The target is a ferroxidase from Mucorales.

Target sequence: MVQTKDLLDSYRLETDECNYFQRAIILNNTPYDLTIEDYHRLSDKTMDNMVEMLEAIGDETNLNGFDVEYSQGVMTLKLGANGTYVINKQPPNKQIWVSSPKSGPKRYDYDIKYHRWFYHRDNHTLDELLNAELSDILQQKVDLLEGIEHD

Starting minibinder sequence: MEYEEKENVDLEELIKNATLGKAIHYVDDYTIIMLLYKDEDTGEEKDAVIILDKDGKVRSFFEK

In silico complex, binder last:
Amino acid sequence: MVQTKDLLDSYRLETDECNYFQRAIILNNTPYDLTIEDYHRLSDKTMDNMVEMLEAIGDETNLNGFDVEYSQGVMTLKLGANGTYVINKQPPNKQIWVSSPKSGPKRYDYDIKYHRWFYHRDNHTLDELLNAELSDILQQKVDLLEGIEHD
Amino acid sequence: MEYEEKENVDLEELIKNATLGKAIHYVDDYTIIMLLYKDEDTGEEKDAVIILDKDGKVRSFFEK
């Protein structure tokens, strides 16, 4: 007897859509169930580096209303009339969540092999999103996270 | 733009039904609500961001 799960898997393969488990295969990497300790270490490193780089951008920008705050895993990036990003650690899901005033909600999973946070729907990375959107908003090149050296 | 003014949105019900994940952030006098839930009609996972103004009225609603 065909199980509902088997039928759904068939439909997802036909539509080029994969659930989270099959997405790991498409990404050509092994899914990991990160420990909460590794999740915090990796997400804290990402958030701390972003804050540092955004603060440097804020010191040089002419954009009225630019402000970066980060506390307790939640970053608020105010861009004046352009709106406010909220980027937060989401420990229950072991993700980083983004509220973009330009493109709406996104949630990112960490891939240990590539050392990047990936969006499950199209596999762009967190830095690709922010670099593209912030470069457009600030009218200057933004290059977050590219210069991070790993241990 | 994936937003609309929703006077009849039941925020409590949306938040209650966002069983796959939620986050609520207070920014100045605005509230940003981020929800992850499953659409009952399609079975798809949906992400939503709801922004409330200082009076608690829905100012923005993004859904994907």
């Amino acid at each position: 007897m065909v199980q509902t799960k088997d039928l759904l898997d068939s439909y997802r393969l036909e539509t080029d859509e994969c659930n989270y488990f099959q997405r790991a295969i498409i990404l050509n990497n092994t899914p990991y169930d990160l420990t909460i300790e590794d999740y915090h270490r990796l997400s804290d490193k990402t958030m701390d580096n972003m804050v540092e780089m955004l603060e440097a951008i804020g010191d040089e920008t002419n954009l009225n209303g630019f402000d970066v705050e980060y506390s307790q895993g939640v970053m608020t990036l105010k861009l004046g009339a352009n709106g406010t990003y909220v980027i937060n650690k989401q420990p229950p899901n072991k993700q980083i969540w983004v509220s973009s005033p330009k493109s709406g909600p996104k949630r990112y999973d960490y891939d240990i092999k590539y050392h990047r946070w990936f969006y499950h729907r199209d596999n762009h990375t967190l830095d690709e999103l922010l670099n593209a959107e912030l470069s457009d908003i600030l009218q200057q090149k933004v290059d977050l996270l590219e210069g991070i050296e790993h241990d | 733009m994936e937003y609309e003014e929703k006077e009849n949105v039941d925020l409590e019900e949306l938040i209650k039904n966002a069983t796959l994940g939620k986050a609520i952030h207070y920014v100045d006098d605005y509230t940003i609500i981020m929800l992850l839930y499953k659409d009952e009609d399609t079975g798809e996972e949906k992400d939503a961001v709801i922004i409330l103004d200082k009076d608690g009225k829905v100012r923005s609603f993004f859904e994907k």

All structures and outcomes described here are inferred from computational predictions rather than measured.

## Step 1: Positions 25 and 62

The binder edits His25Leu and Phe62Tyr come first: predicted binding worsens. In the parent sequence, His25 on the first strand lies against target Val74, Val86 and Asn88 and hydrogen-bonds to Asn88, while Phe62 on the fourth covers target Gly104 and Pro105. Leucine cannot make that hydrogen bond, and tyrosine adds a hydroxyl to accommodate. The variant has no reliable placement, so the cause is uncertain.

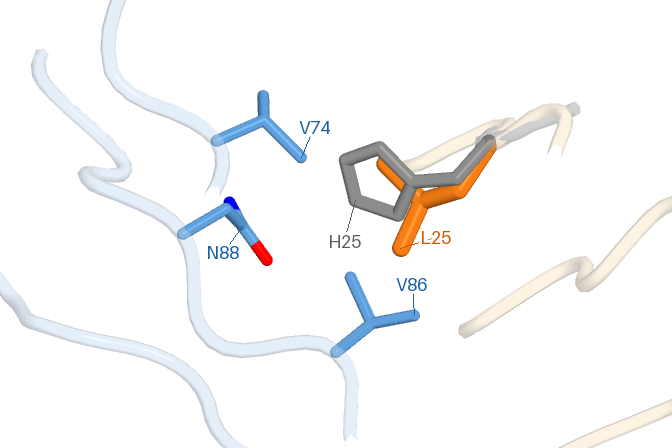
His25Leu laid onto the parent pose near target Val74, Val86 and Asn88, with the old side chain gray, the new one orange and target residues blue. The close-ups each come from a single predicted structure, whose polar contacts are dashed; the description keeps to bonds found in a majority of the models.

## Step 2: Positions 21 and 64

The Gly21Arg and Lys64Arg variant is predicted to bind the target worse. Binder Gly21 only grazes target Asn93 and Trp97, and Lys64 brushes target Ser103, Tyr119 and Arg121. Bulky, positive arginines may crowd these margins, though the model cannot place the variant with confidence.

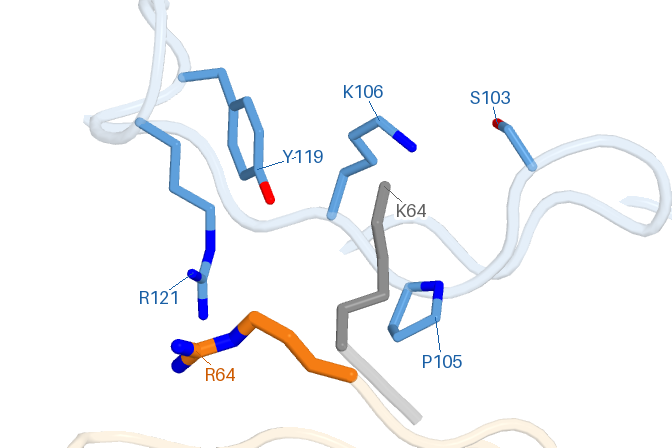
Lys64Arg laid onto the parent pose near target Ser103, Pro105, Tyr119 and Arg121.

## Step 3: Positions 23 and 62

With Ala23Pro and Phe62Ala, predicted binding goes down. Binder Ala23 rests on target Trp97 from within the first strand, which proline could distort. Alanine at 62 removes the ring that covers target Gly104 and Pro105. No dependable pose emerges, and either edit could be responsible.

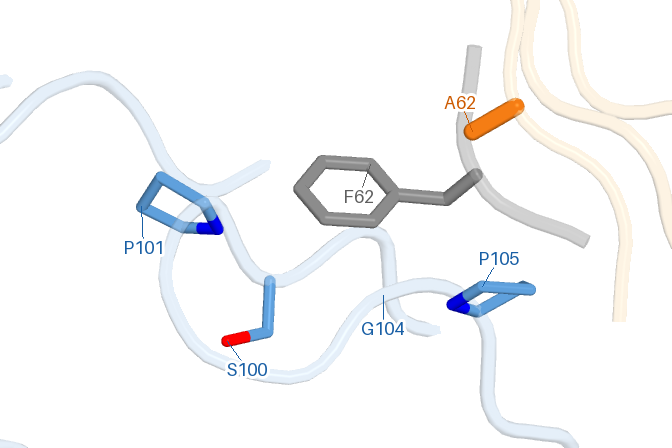
Phe62Ala laid onto the parent pose near target Ser100, Pro101, Gly104 and Pro105.

## Step 4: Positions 25 and 34

Compared with the parent sequence, His25Met with Met34Ile is predicted to be weaker. Binder Met34, on the second strand, lies across target Trp97, Val98 and Ser99, a span that shorter, branched isoleucine may not cover. Methionine at 25 lacks histidine's polar ring for bonding to target Asn88. The variant's position is unresolved.

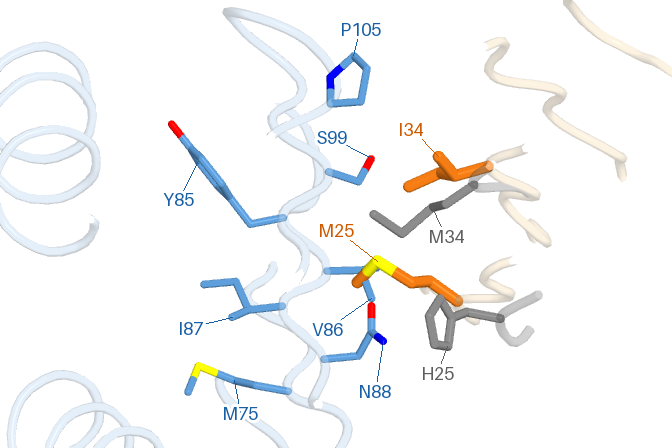
His25Met and Met34Ile laid onto the parent pose near target Val86, Asn88, Ser99 and Pro105.

## Step 5: Positions 36 and 45

In the Leu36Ile and Glu45Arg variant, modelled recognition of the target is poorer, with no trustworthy pose. Binder Leu36, on the second strand, touches target Trp97 and Arg107. Glu45, on the third, forms a salt bridge with Arg107 and a backbone hydrogen bond to target Arg121. Reversing its charge plausibly brings repulsion, although isoleucine's branching may also matter.

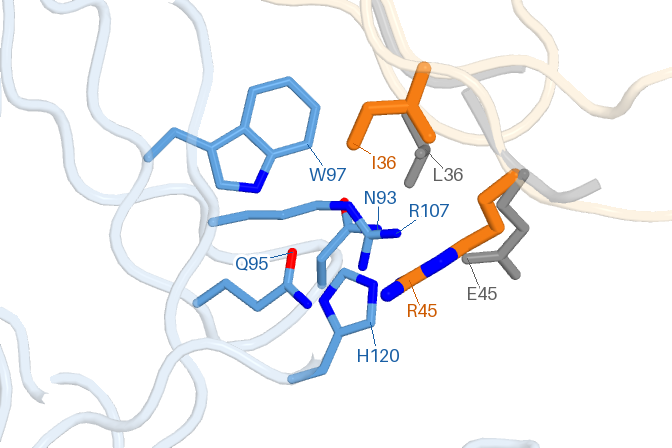
Leu36Ile and Glu45Arg laid onto the parent pose near target Trp97, Arg107 and His120.

## Step 6: Positions 22 and 28

In models of the complex, the Lys22Leu and Asp28Glu variant binds less favorably than the parent sequence. Binder Lys22 bonds to target Gln90 through the backbone, which leucine could also do. Asp28, in a loop, pairs with target Lys78, and glutamate preserves its charge. These contacts do not explain the loss, and the variant's placement is uncertain.

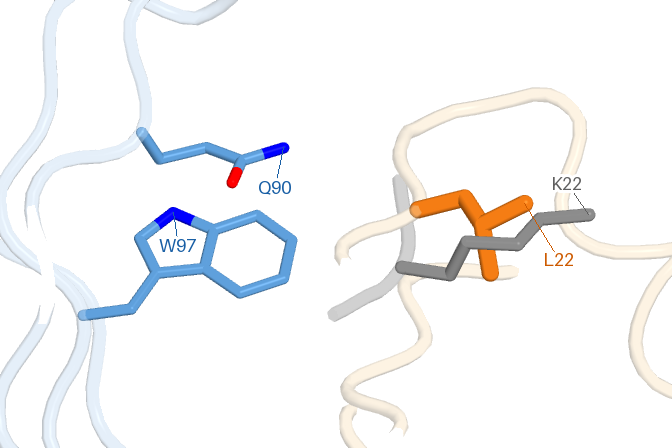
Lys22Leu with target Gln90 and Trp97.

## Step 7: Positions 23 and 62

Next come Ala23Ile and Phe62Tyr: predicted binding worsens. Isoleucine needs more room than alanine against target Trp97, and tyrosine again brings a hydroxyl near target Gly104 and Pro105. No convincing pose forms. Tyr62 is shared with step 1, but neither step isolates it.

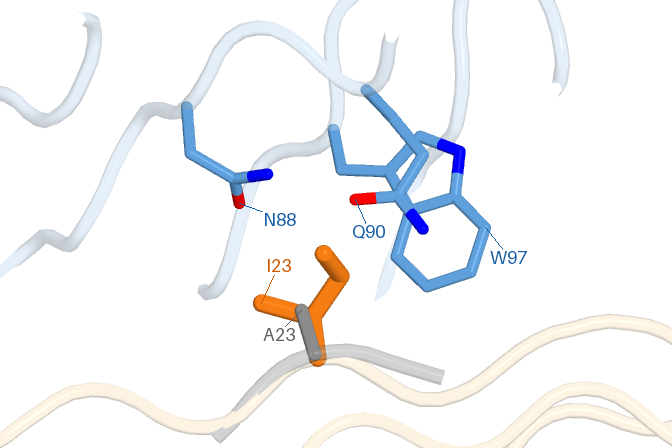
Ala23Ile laid onto the parent pose near target Asn88, Gln90 and Trp97.

## Step 8: Positions 23 and 36

The Ala23Met and Leu36Lys variant is expected to bind the target worse. Both original side chains touch target Trp97. Methionine adds length there, while lysine puts a positive charge near target Arg107. Crowding and repulsion are plausible, but there is no reliable pose in which to check them.

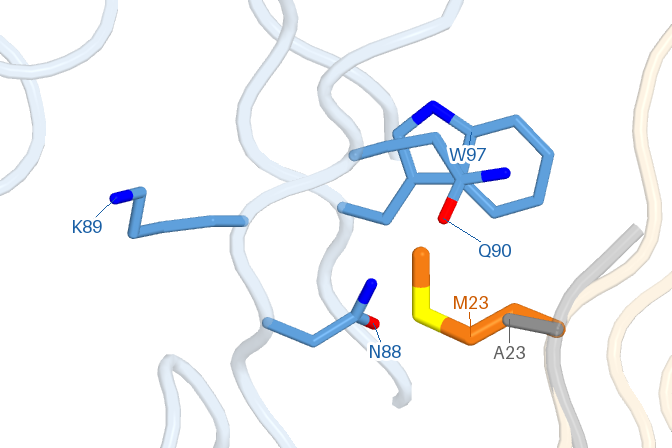
Ala23Met laid onto the parent pose near target Asn88, Gln90 and Trp97.

## Step 9: Positions 34 and 49

With Met34Glu and Val49Ala, computed binding goes down. Glutamate brings a charge to the binder's nonpolar contact with target Trp97. Alanine trims Val49, which reaches from the third strand to target Ser99 and Pro105. Both edits probably erode hydrophobic packing, and the model settles on no clear arrangement.

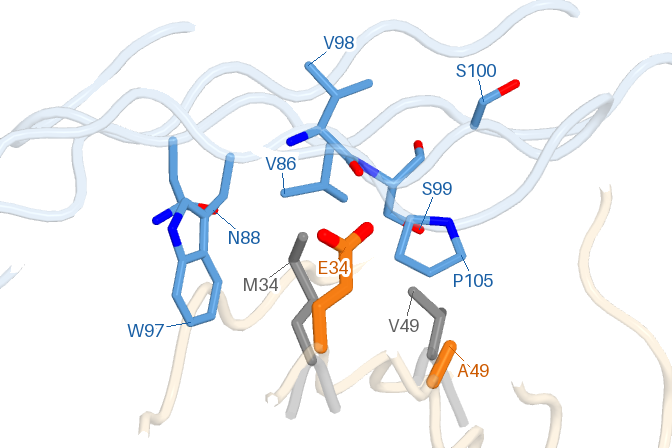
Met34Glu and Val49Ala laid onto the parent pose near target Trp97, Val98, Ser99 and Pro105.

## Step 10: Positions 45 and 47

Against the parent sequence, Glu45Lys with Asp47Glu is predicted to be weaker, and its pose is uncertain. Binder Asp47, on the third strand, touches target Pro105 and forms salt bridges with target Arg107 and Arg121. Glutamate moves that charge outward, while lysine at 45 may repel the same arginines. None of the edits so far is carried forward.

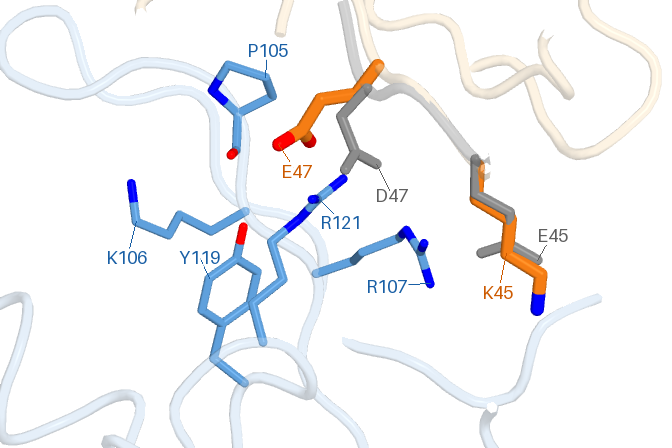
Glu45Lys and Asp47Glu laid onto the parent pose near target Pro105, Arg107 and Arg121.

## Step 11: Positions 62 and 64

In the Phe62Met and Lys64Asn variant, predicted recognition of the target is better. Binder Met62 lies on target Ser103 and Gly104, where phenylalanine covered Gly104 and Pro105. Unlike the loosely touching lysine, Asn64 hydrogen-bonds to the backbone of Ser103 and Pro105 and rests against Pro105, which binder Met34 now reaches too. A short amide appears to suit this exposed target backbone. Both edits enter the parent sequence.

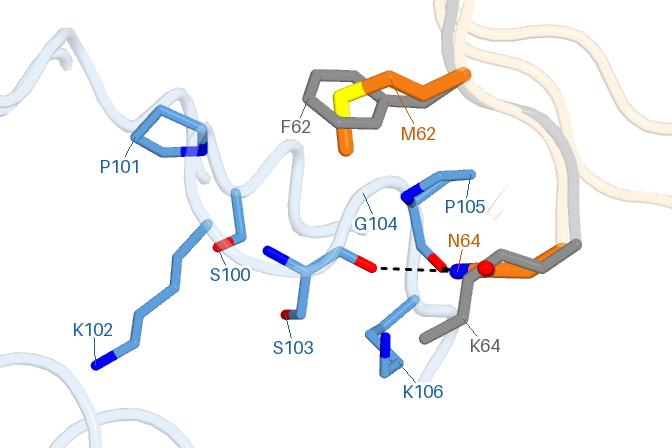
Phe62Met and Lys64Asn near target Ser103, Gly104 and Pro105, with the old binder laid onto the new pose.

## Step 12: Positions 12 and 45

In the modelled complex, the Glu12Trp and Glu45Tyr variant binds about as favorably as the parent sequence. Position 12, in the binder's helix, has no lasting target contact before or after. Tyr45 gives up the salt bridge to target Arg107 but keeps the backbone bond to target Arg121. The pose shifts, and binder Met34 leaves target Pro105. The salt bridge therefore seems dispensable here. Neither edit is kept.

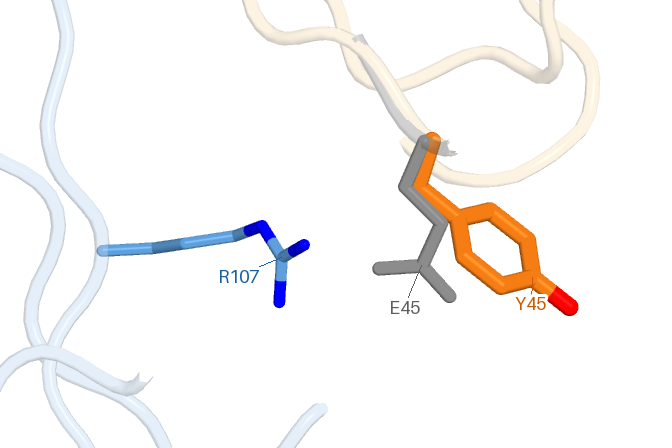
Glu45Tyr with target Arg107.

## Step 13: Positions 25 and 36

The next edits are His25Trp and Leu36Gln: predicted binding worsens sharply. Tryptophan may be too large for histidine's place by target Val74, Val86 and Asn88, and glutamine makes the contact with target Trp97 polar. The model finds no credible pose, and both edits are discarded.

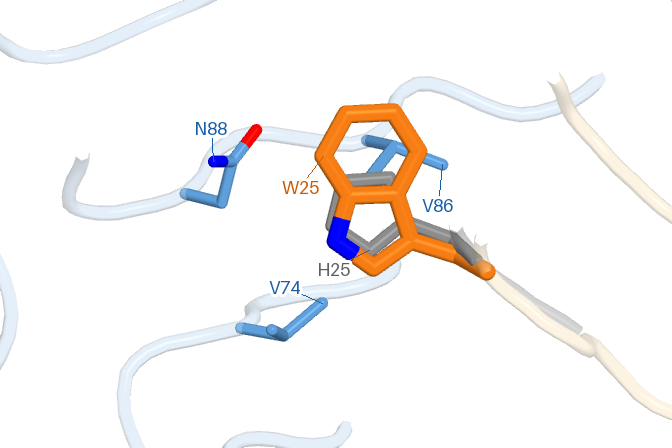
His25Trp with target Val74, Val86 and Asn88.

## Step 14: Positions 26 and 62

The Tyr26Lys and Met62Phe variant is predicted to bind the target about the same. Binder position 26, on the first strand, makes no persistent target contact either way. The restored Phe62 touches target Gly104 but not Ser103, and binder Met34 loses target Pro105. This suggests that Asn64 matters more than Met62 in step 11, although the edit at 26 clouds the comparison. The parent sequence stands.

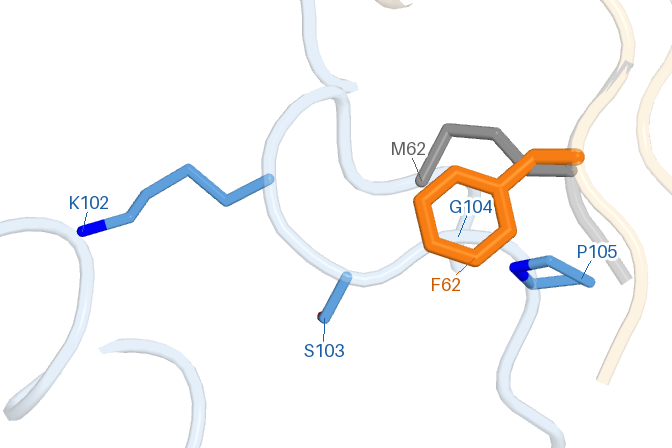
Met62Phe near target Ser103, Gly104 and Pro105, with the old binder laid onto the new pose.

## Step 15: Positions 22 and 25

With Lys22Ile and His25Asn, predicted binding goes up. Binder Ile22 keeps the backbone bond to target Gln90, and its branched side chain may favor the strand conformation. Asn25 retains target Val86 but gives up Val74 and Asn88, while binder Ile32 gains contact with Val86. The hydrogen bond to Asn88 is thus not essential, and a smaller residue may let the strands settle closer. Both edits are carried forward, with their separate effects unknown.

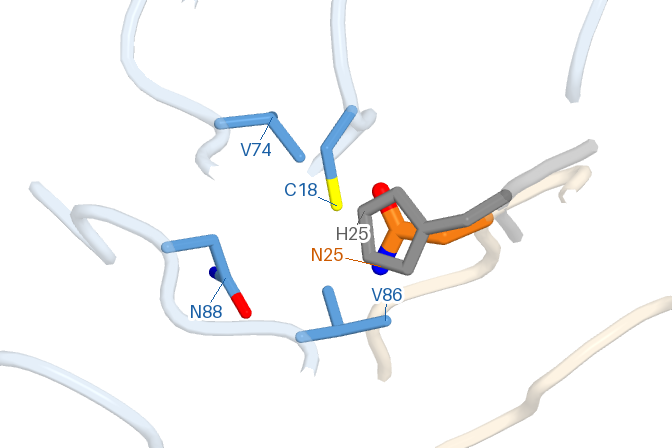
His25Asn with target Val74, Val86 and Asn88.

## Step 16: Positions 16 and 33

Relative to the parent sequence, Lys16Glu with Ile33Phe is predicted to be weaker. Neither position, in the helix and second strand respectively, previously holds the target. The pose shifts: binder Glu16 makes a backbone hydrogen bond to target Arg23, Phe33 meets target Leu8, and binder Glu12 and Ile15 reach target Leu7 and Tyr11. Meanwhile, the first strand loses target Gln90, Trp97 and Val86. The new contacts apparently do not compensate, and the edits are dropped.

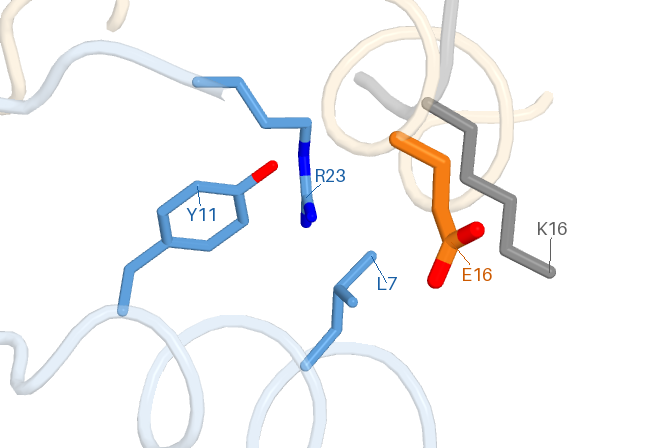
Lys16Glu with target Leu7, Tyr11 and Arg23.

## Step 17: Positions 36 and 50

In the Leu36Ala and Ile50Val variant, computed recognition of the target is far better. Binder Ala36 still touches target Trp97 and Arg107. Position 50, on the third strand, has no regular target contact before or after, and binder Val49 loses target Ser99. No new contact explains the gain. Alanine may relieve crowding, consistent with the setbacks involving larger residues at 36, but Val50 could contribute through the fold. Both edits join the parent sequence.

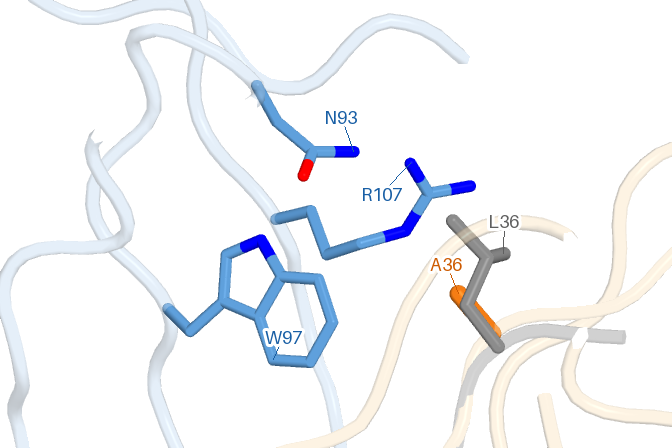
Leu36Ala with target Asn93, Trp97 and Arg107.

## Step 18: Positions 23 and 45

In models of the complex, the Ala23Ile and Glu45Lys variant binds far less favorably than the parent sequence. Binder Ile23 touches target Asn88 and Gln90 as well as Trp97. Lys45 keeps the backbone bond to target Arg121 but loses the salt bridge to Arg107. Binder Asn25 gains a hydrogen bond to Asn88, and Met34 trades target Pro105 for Ser99, but the binder's Ile22 loses Gln90 and its Ile32 loses target Val86. Since tyrosine is tolerated at 45, charge repulsion or a displaced first strand is a likelier cause than the missing salt bridge. Neither edit is kept.

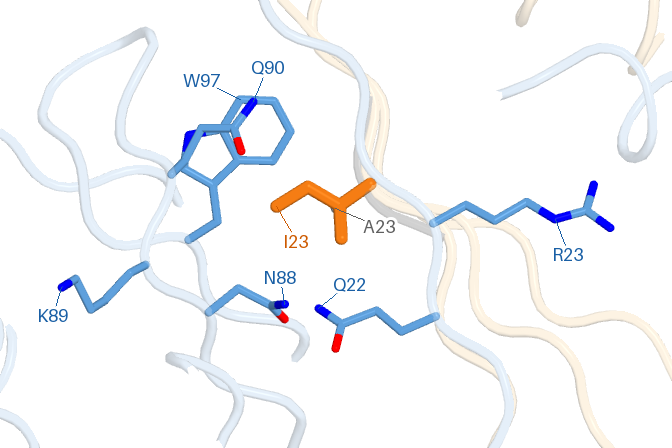
Ala23Ile near target Asn88, Gln90 and Trp97, with the old binder laid onto the new pose.

## What the predictions favor

The best design comes from step 17 and carries Lys22Ile, His25Asn, Leu36Ala, Ile50Val, Phe62Met and Lys64Asn. It has a confidently modelled interface and is predicted to bind far better than the starting design.

Final sequence: MEYEEKENVDLEELIKNATLGIAINYVDDYTIIMLAYKDEDTGEEKDAVVILDKDGKVRSFMEN

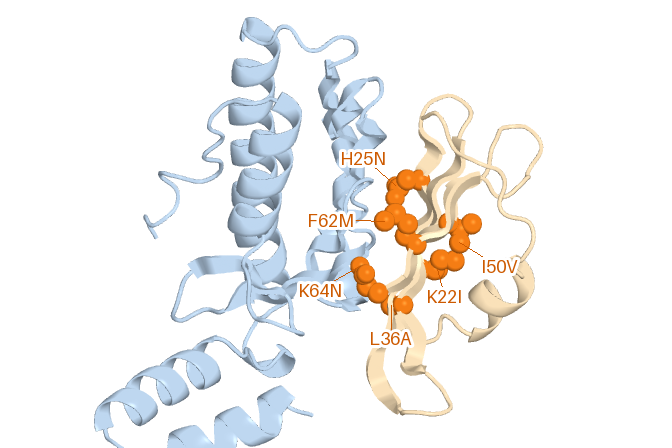
The whole final complex, with the target pale blue, the binder pale orange and side chains that differ from the start as orange spheres.

Because every step pairs edits, the preferences at single positions remain inferences. The predictions favor a binder sheet with small side chains against target Trp97: alanine at 23 and 36, alongside flexible Met34. Binder Leu20 and Ile22 make backbone bonds to target Asn93 and Gln90, while compact Asn25 and nonpolar Ile32 cover target Val86.

Around target Ser103 to Pro105, the models favor binder Val49, methionine or phenylalanine at 62, and a short hydrogen-bonding amide at 64. Acidic binder residues complement the target's positive charges, with Asp28 facing Lys78 and Glu45 and Asp47 facing Arg107, although neutral tyrosine is tolerated at 45.

The predictions disfavor proline or added bulk at binder position 23, large hydrophobic residues at 25, isoleucine or glutamate at 34, and positive charge at 36 or 45. They also disfavor gaining peripheral contacts at the expense of the first strand's hold on the target.